# Minibinder design against a Mucilaginibacter receiver domain

The binder covers a largely nonpolar helical face and neighbouring loops on the target, a response regulator receiver domain-containing protein from Mucilaginibacter. It is a 78-residue minibinder that presents two helices and a following loop to this surface. All structures and binding effects here are computed estimates, which only experiments could confirm.

Target sequence: MYDFNLACVIDDDSIARLMSEIMIFNYKISKKTITFENGKAALDYFKLFKDKPDMLPEFILLDIDMPVLNGWRFIERFARLAPDLSRKVVIYLVSASLDPHDHHRASALELVSGFIIKPVNKTALEQVVKAAMTDKNITYFGK

Starting binder: MSEEEKEEEIEGLLDFIFAFVRRARSMRPEDKERAARFLLNYIKAVAADLLGEEFRPDYSLDPELEEAIYAALRELIE

Computed backbone of the complex, before any changes:
């Protein structure tokens, strides 16, 4: 049984994308994973499918160190799009470096549920699931 | 971490390694080297977790052990 129906990985490194995709499938986190090699491609996809909740990911693993549209710039543009999306999408930032300024910056962003130091592992994915399931349950338990 | 939880994490690690290796074996030679490095780094992160240690980018195992693991991963990936 899978925890989610659709996850998303945004990372310019094809090996990192593959690694994340296999982990998400093997640990039964999501039935499907969509991947993008840059933030622009991801934003174009979300704009196109904004009204189709089954085509939108429940969470995103977002690499911050991308060359074309870095993860911080992606979040800025995504924040303007997020209110128009037909489902809630949470972001986990992923980085190869431990820069304390990046960690503090991430903690200030409402759309960001966490910050993961590469490599993404089972423990990190379990925290992603826990955070996303908490937000999902709060939304569905509204009175 | 309980003994059962450690056993599950080790089994999950092995499952992941073989699934990833099957995909990596069809990569270009330069990507196979990078894939082996990604796997080594993943193994280090799991090892840190099993030992109750914090994984940081400069986390290291014994250098001879790291080299042995890398060499084995390169052989698996071919």
């Amino acid at each position: 049984m899978y925890d989610f129906n659709l996850a998303c990985v945004i990372d310019d490194d094809s090996i990192a994308r593959l690694m994340s995709e296999i982990m998400i499938f093997n640990y039964k986190i999501s039935k499907k994973t969509i991947t993008f090699e840059n933030g622009k491609a991801a934003l174009d996809y979300f704009k196109l499918f904004k009204d189709k909740p089954d085509m939108l990911p429940e969470f995103i693993l977002l690499d911050i160190d991308m060359p074309v549209l870095n993860g911080w710039r992606f979040i800025e543009r995504f924040a303007r799009l997020a209110p128009d999306l037909s489902r809630k999408v949470v972001i986990y930032l992923v980085s190869a470096s431990l820069d304390p300024h990046d960690h503090h910056r991430a903690s200030a962003l409402e759309l960001v549920s966490g910050f993961i130091i590469k490599p993404v592992n089972k423990t990190a994915l379990e925290q992603v699931v826990k955070a996303a399931m908490t937000d999902k349950n709060i939304t569905y338990f509204g009175k | 971490m309980s003994e059962e939880e450690k056993e599950e994490e080790i089994e999950g690690l092995l499952d992941f390694i073989f699934a990833f290796v099957r995909r990596a074996r069809s990569m270009r030679p330069e990507d196979k080297e990078r894939a082996a490095r990604f796997l080594l780094n993943y193994i280090k992160a799991v090892a840190a977790d099993l030992l109750g240690e914090e994984f940081r980018p400069d986390y290291s195992l014994d250098p001879e052990l790291e080299e042995a693991i890398y060499a084995a991963l390169r052989e698996l990936i071919e």

Each trial mutates the incumbent, the best design so far, and is compared with it. Mutations always refer to binder positions.

## The helical face and the proline loop

The F20I variant's predicted grip on the target is far looser than before. In the starting design, F20 on binder helix 1 lies against target I15, L18, M19 and I22, whereas the variant cannot be placed reliably. Isoleucine is still hydrophobic, but probably lacks the breadth to cover this patch.

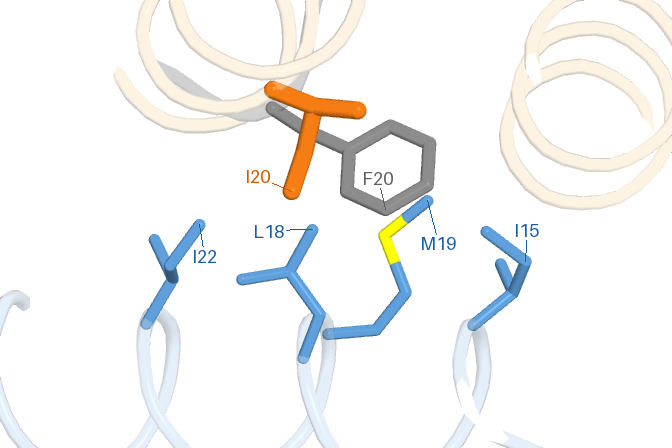
F20I beside target I15, L18, M19 and I22, with the old side chain in gray, the new one in orange and target residues in blue. In every panel, a dashed line is a polar contact in that particular model; the discussion ignores those that don't recur across predictions.

Here is the call for R56L: predicted binding is flat. The binder's loop arginine rests against target L98, which leucine only grazes. That contact seems to contribute little, and the starting design stays.

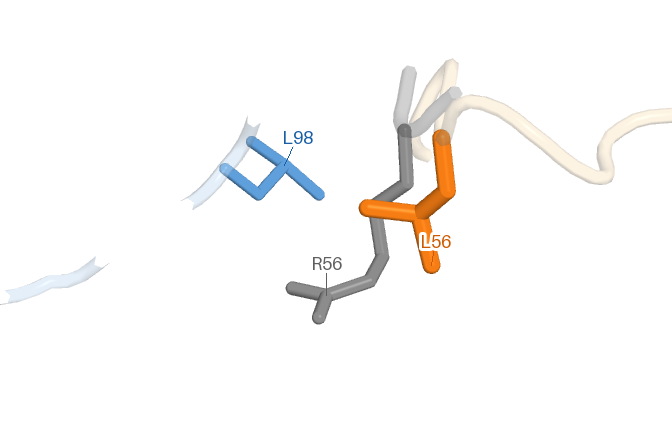
R56L near target L98.

The modelled interaction of the F20N/F55L variant loses a great deal of strength against the incumbent, and no dependable pose emerges. Asparagine brings a polar amide to the nonpolar patch under F20, while leucine replaces the loop ring that lies on target P119. Either change could be responsible.

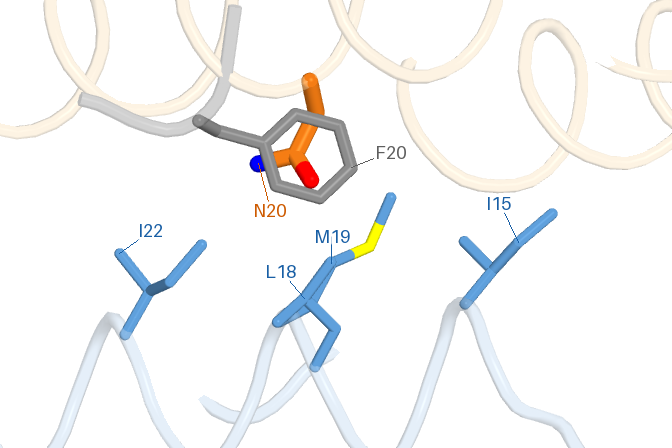
F20N with target I15, L18, M19 and I22.

Carrying N41V, the binder forms an interaction expected to match the incumbent's. On helix 2, valine settles against target P119, which asparagine hardly reaches. The added nonpolar contact brings no evident benefit and is not retained.

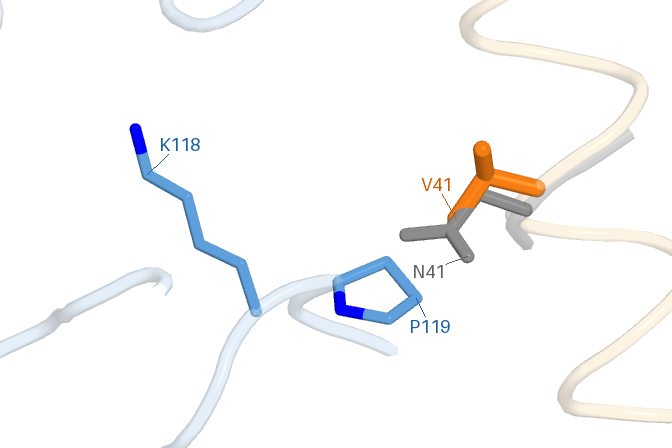
N41V near target K118 and P119.

## Around the target's tyrosine

For the G12E variant, predicted binding improves. Glycine on helix 1 only brushes target Y27, whereas glutamate lies along that ring and forms a salt bridge with target K122. The longer, charged side chain plausibly extends the interface at its edge, and G12E joins the incumbent.

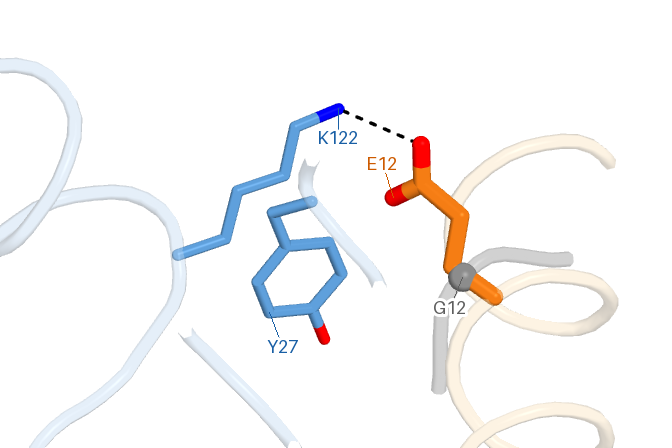
G12E with target Y27 and K122.

The Y42L variant's computed grip is no tighter or looser than before. Tyrosine on helix 2 touches target M19, M23, P119 and N121 and hydrogen-bonds to Y27; leucine makes no lasting contact, and binder F38 also leaves target A16. Meanwhile binder A19 gains target I22, binder M27 gains L18, and binder R23 forms a salt bridge with E21. These gains may offset the losses, and the incumbent keeps Y42.

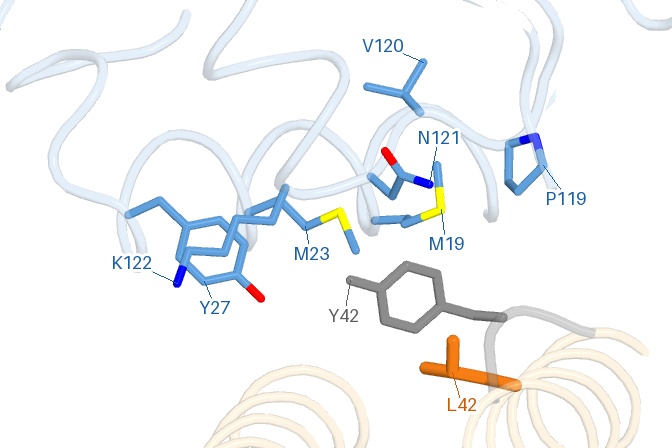
Y42L among target M19, M23, Y27, P119 and N121.

## The aspartate end of the site and the helix flanks

The call for R34Q/A45E is that predicted binding is sharply down, with no trustworthy pose. R34 on helix 2 forms a salt bridge with target D13 and leans on I15, and neutral glutamine cannot supply that charge pairing. Farther along the helix, glutamate puts a charge where alanine skims target P119. The trial does not separate these effects.

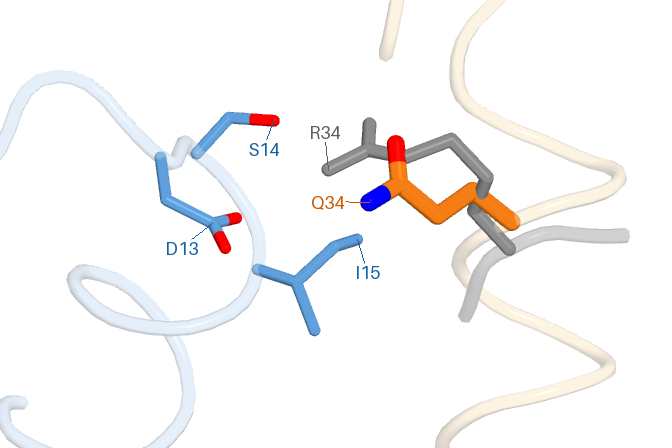
R34Q near target D13, S14 and I15.

The A35D variant's interaction is predicted to lose much of the incumbent's strength. Alanine on helix 2 makes only glancing contact with target I15, yet the aspartate variant has no reliable placement. A carboxylate may be costly to bury beside isoleucine, so even a light contact can mark a constrained position.

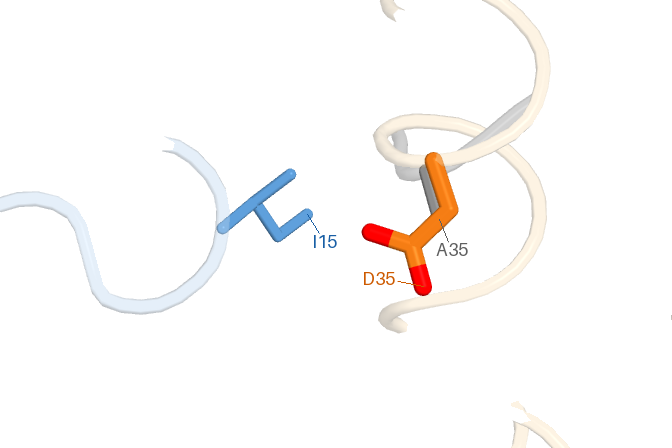
A35D near target I15, with the variant laid onto the earlier design's pose.

With F20D/F38Y, the binder forms a far weaker modelled interaction than the incumbent, and its position is uncertain. Aspartate puts a charge on the hydrophobic patch under F20, while tyrosine adds a hydroxyl to the helix 2 ring that covers target I15, A16 and M19. Given the F20I result, losing F20 could be explanation enough, leaving the effect of F38Y unknown.

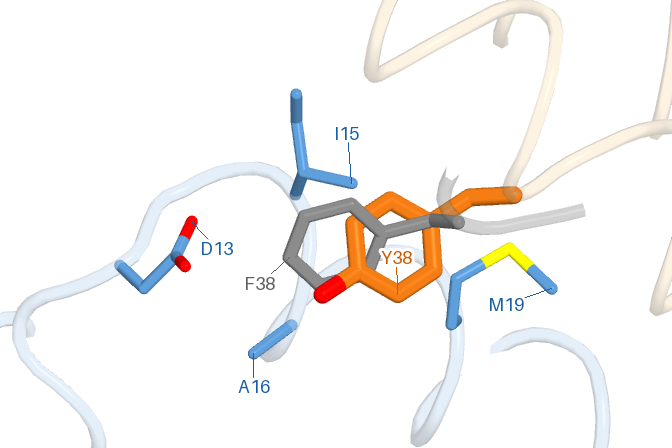
F38Y with target D13, I15, A16 and M19.

For R34K, computed binding deteriorates sharply. Lysine keeps the positive charge and the contact with target I15, but loses the salt bridge to D13. The reach and hydrogen-bonding geometry of arginine's guanidinium group appear to matter beyond charge alone.

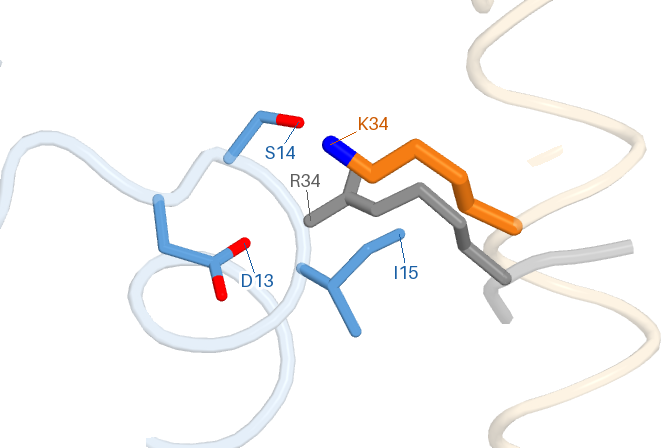
R34K near target D13, S14 and I15.

The L13F variant's predicted grip is tighter than before. Leucine on helix 1 has no persistent target contact, and phenylalanine only just reaches target Y27, while binder R56 regains contact with L98. These small changes do not readily explain the gain, but L13F is carried forward.

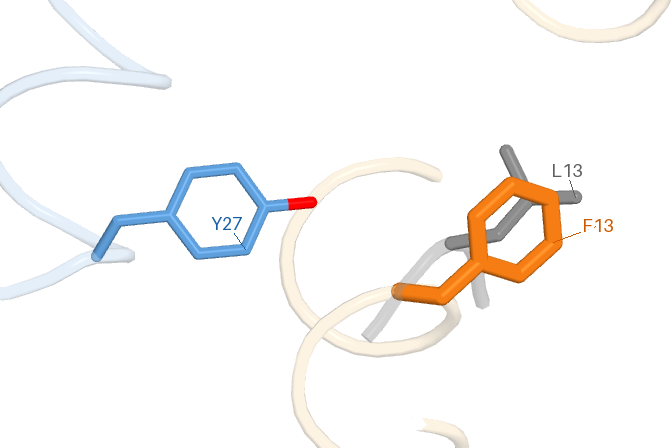
L13F near target Y27.

The call for R34M: expected binding is far down, and the variant finds no convincing pose. Methionine offers a long nonpolar chain that might suit target I15, but it cannot pair with D13. As with lysine, the missing salt bridge is the likely cause.

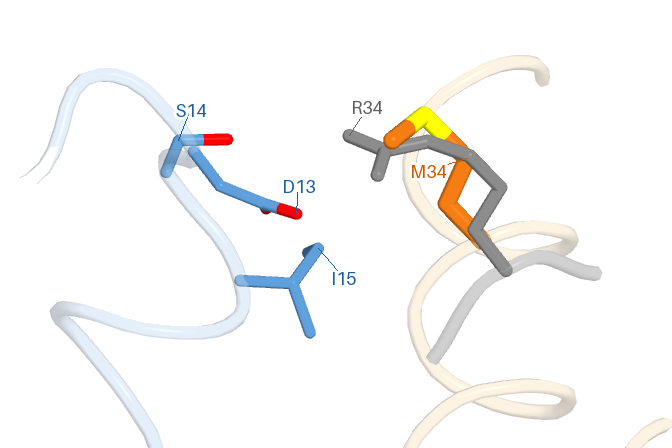
R34M near target D13, S14 and I15.

## The rim of the interface

The modelled interaction of E12G/A24V keeps the strength of the incumbent. Returning to glycine gives up the salt bridge to target K122 and the packing against Y27, leaving a backbone hydrogen bond to that tyrosine. On helix 1, valine grazes target L18 where alanine has no stable contact, and binder P57 gains target I117. Either these changes compensate or glutamate matters less once F13 is present. The incumbent retains E12 and A24.

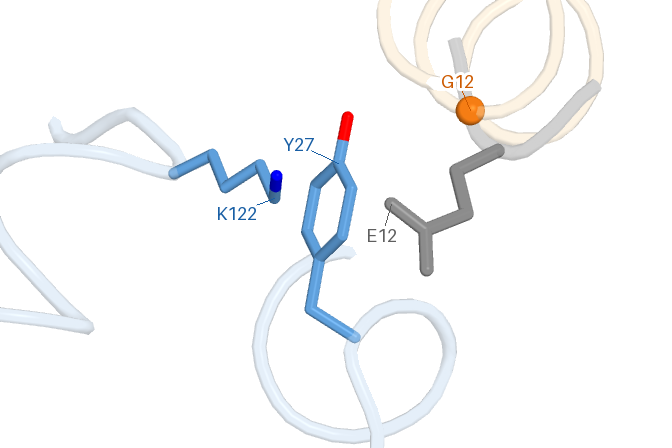
E12G with target Y27 and K122.

Carrying F55I, the binder is predicted to interact far more weakly than the incumbent. The loop phenylalanine rests on target P119, while isoleucine holds no contact with the target. Aromatic faces pack well against proline rings, and a shorter, branched side chain apparently cannot stand in.

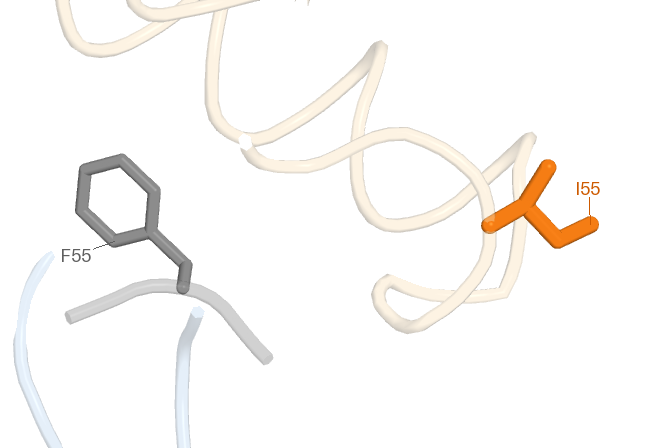
F55I, with the old binder laid onto the new pose and no target residue close enough to be drawn.

For A19R, predicted binding persists essentially unchanged. Alanine on helix 1 lightly touches target I22 and N26; arginine lies against I22 and F25 and hydrogen-bonds to N26, and binder E12 gains a backbone hydrogen bond with N26. The cost of ordering a flexible side chain may cancel these extra contacts, and A19R is not adopted.

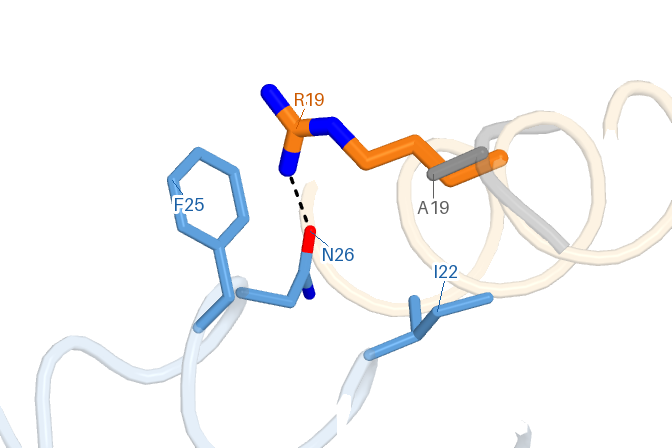
A19R with target I22, F25 and N26.

## Around the target's methionines

The Y42Q/D62P variant's computed grip is tighter than before, making it the new incumbent. Glutamine gives up tyrosine's contacts with target M23, Y27 and N121, but keeps M19, reaches P119 and hydrogen-bonds to the backbone of V120. Elsewhere, binder D31 gains target I15, L39 gains M19 and P57 gains I117. Loop position 62 stays clear of the target with either residue, though proline might stiffen the loop. The new hydrogen bond is a plausible contributor, but neither mutation can be credited alone.

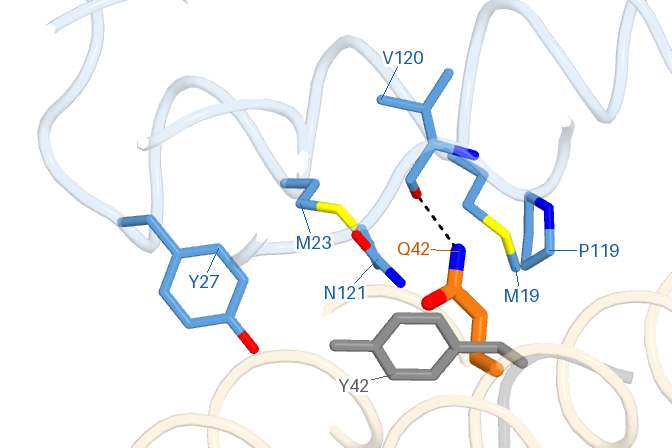
Y42Q among target M19, M23, Y27, P119, V120 and N121.

For F16M, the call is that predicted binding is steeply down. Phenylalanine on helix 1 spans target M19, I22 and M23, while methionine keeps only I22. Binder R23, A35 and L39 also lose their respective contacts with target I22, I15 and M19, suggesting that the rigid ring helps seat both helices.

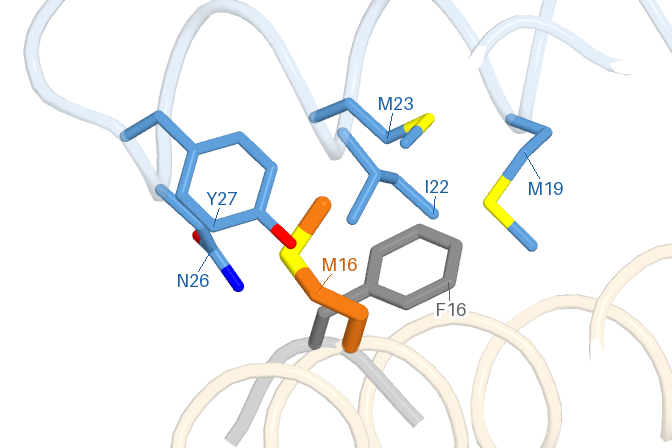
F16M with target M19, I22, M23, N26 and Y27.

The F16M/N41L variant's modelled interaction loses strength against the incumbent, though less than with F16M alone. Methionine now touches target M19 and M23 but misses I22, and leucine packs against target P119, which asparagine merely skims. Binder D31 and A35 lose target I15, and Q42 loses P119. N41L appears to soften the loss of the ring without making up for it, so neither mutation is kept.

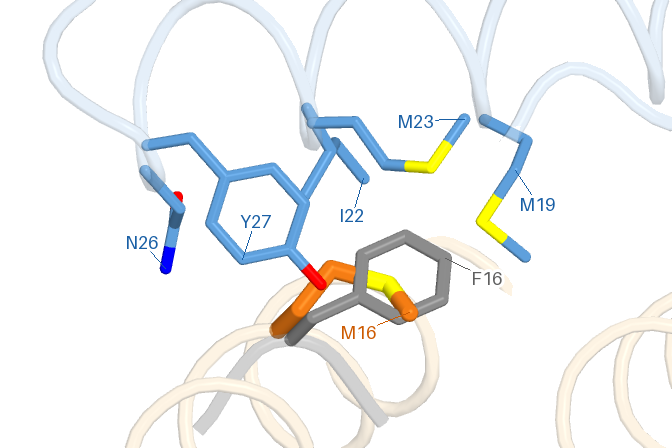
F16M, from F16M/N41L, with target M19, I22, M23, N26 and Y27.

## What the target wants from a binder

The best design overall carries G12E/L13F/Y42Q/D62P. Its predicted binding is far stronger than that of the starting design, and its interface is modelled with confidence.

Final binder: MSEEEKEEEIEEFLDFIFAFVRRARSMRPEDKERAARFLLNQIKAVAADLLGEEFRPDYSLPPELEEAIYAALRELIE

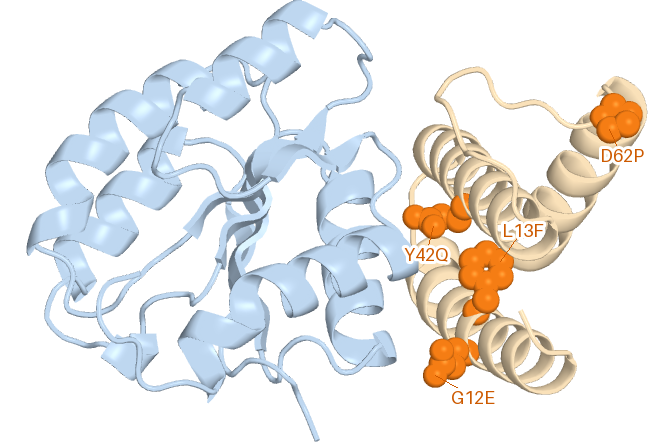
The whole final complex, with the target in pale blue, the binder in pale orange and side chains that differ from the start as orange spheres.

The predictions favor broad aromatic side chains on the target's nonpolar surface: binder F16 over M19, I22 and M23, binder F20 over I15, L18, M19 and I22, and binder F55 on the loop residue P119. Binder F38 also covers the helical face, although it is never varied alone. Target D13 is best served by arginine at binder position 34.

Around this core, the models favor phenylalanine at binder position 13 and glutamate at 12, facing target Y27 and K122, though the glutamate may be replaceable. Glutamine at 42, reaching the target's V120 backbone, is favored together with proline at 62. Binder positions 19, 41 and 56 tolerate the single mutations tried, and extra contacts at 19 and 41 do not by themselves improve predicted binding.

The changes to avoid, on these predictions, are trading the rings at binder positions 16, 20 and 55 for nonaromatic side chains, replacing R34 even with lysine, and putting an acidic residue at position 35 beside target I15.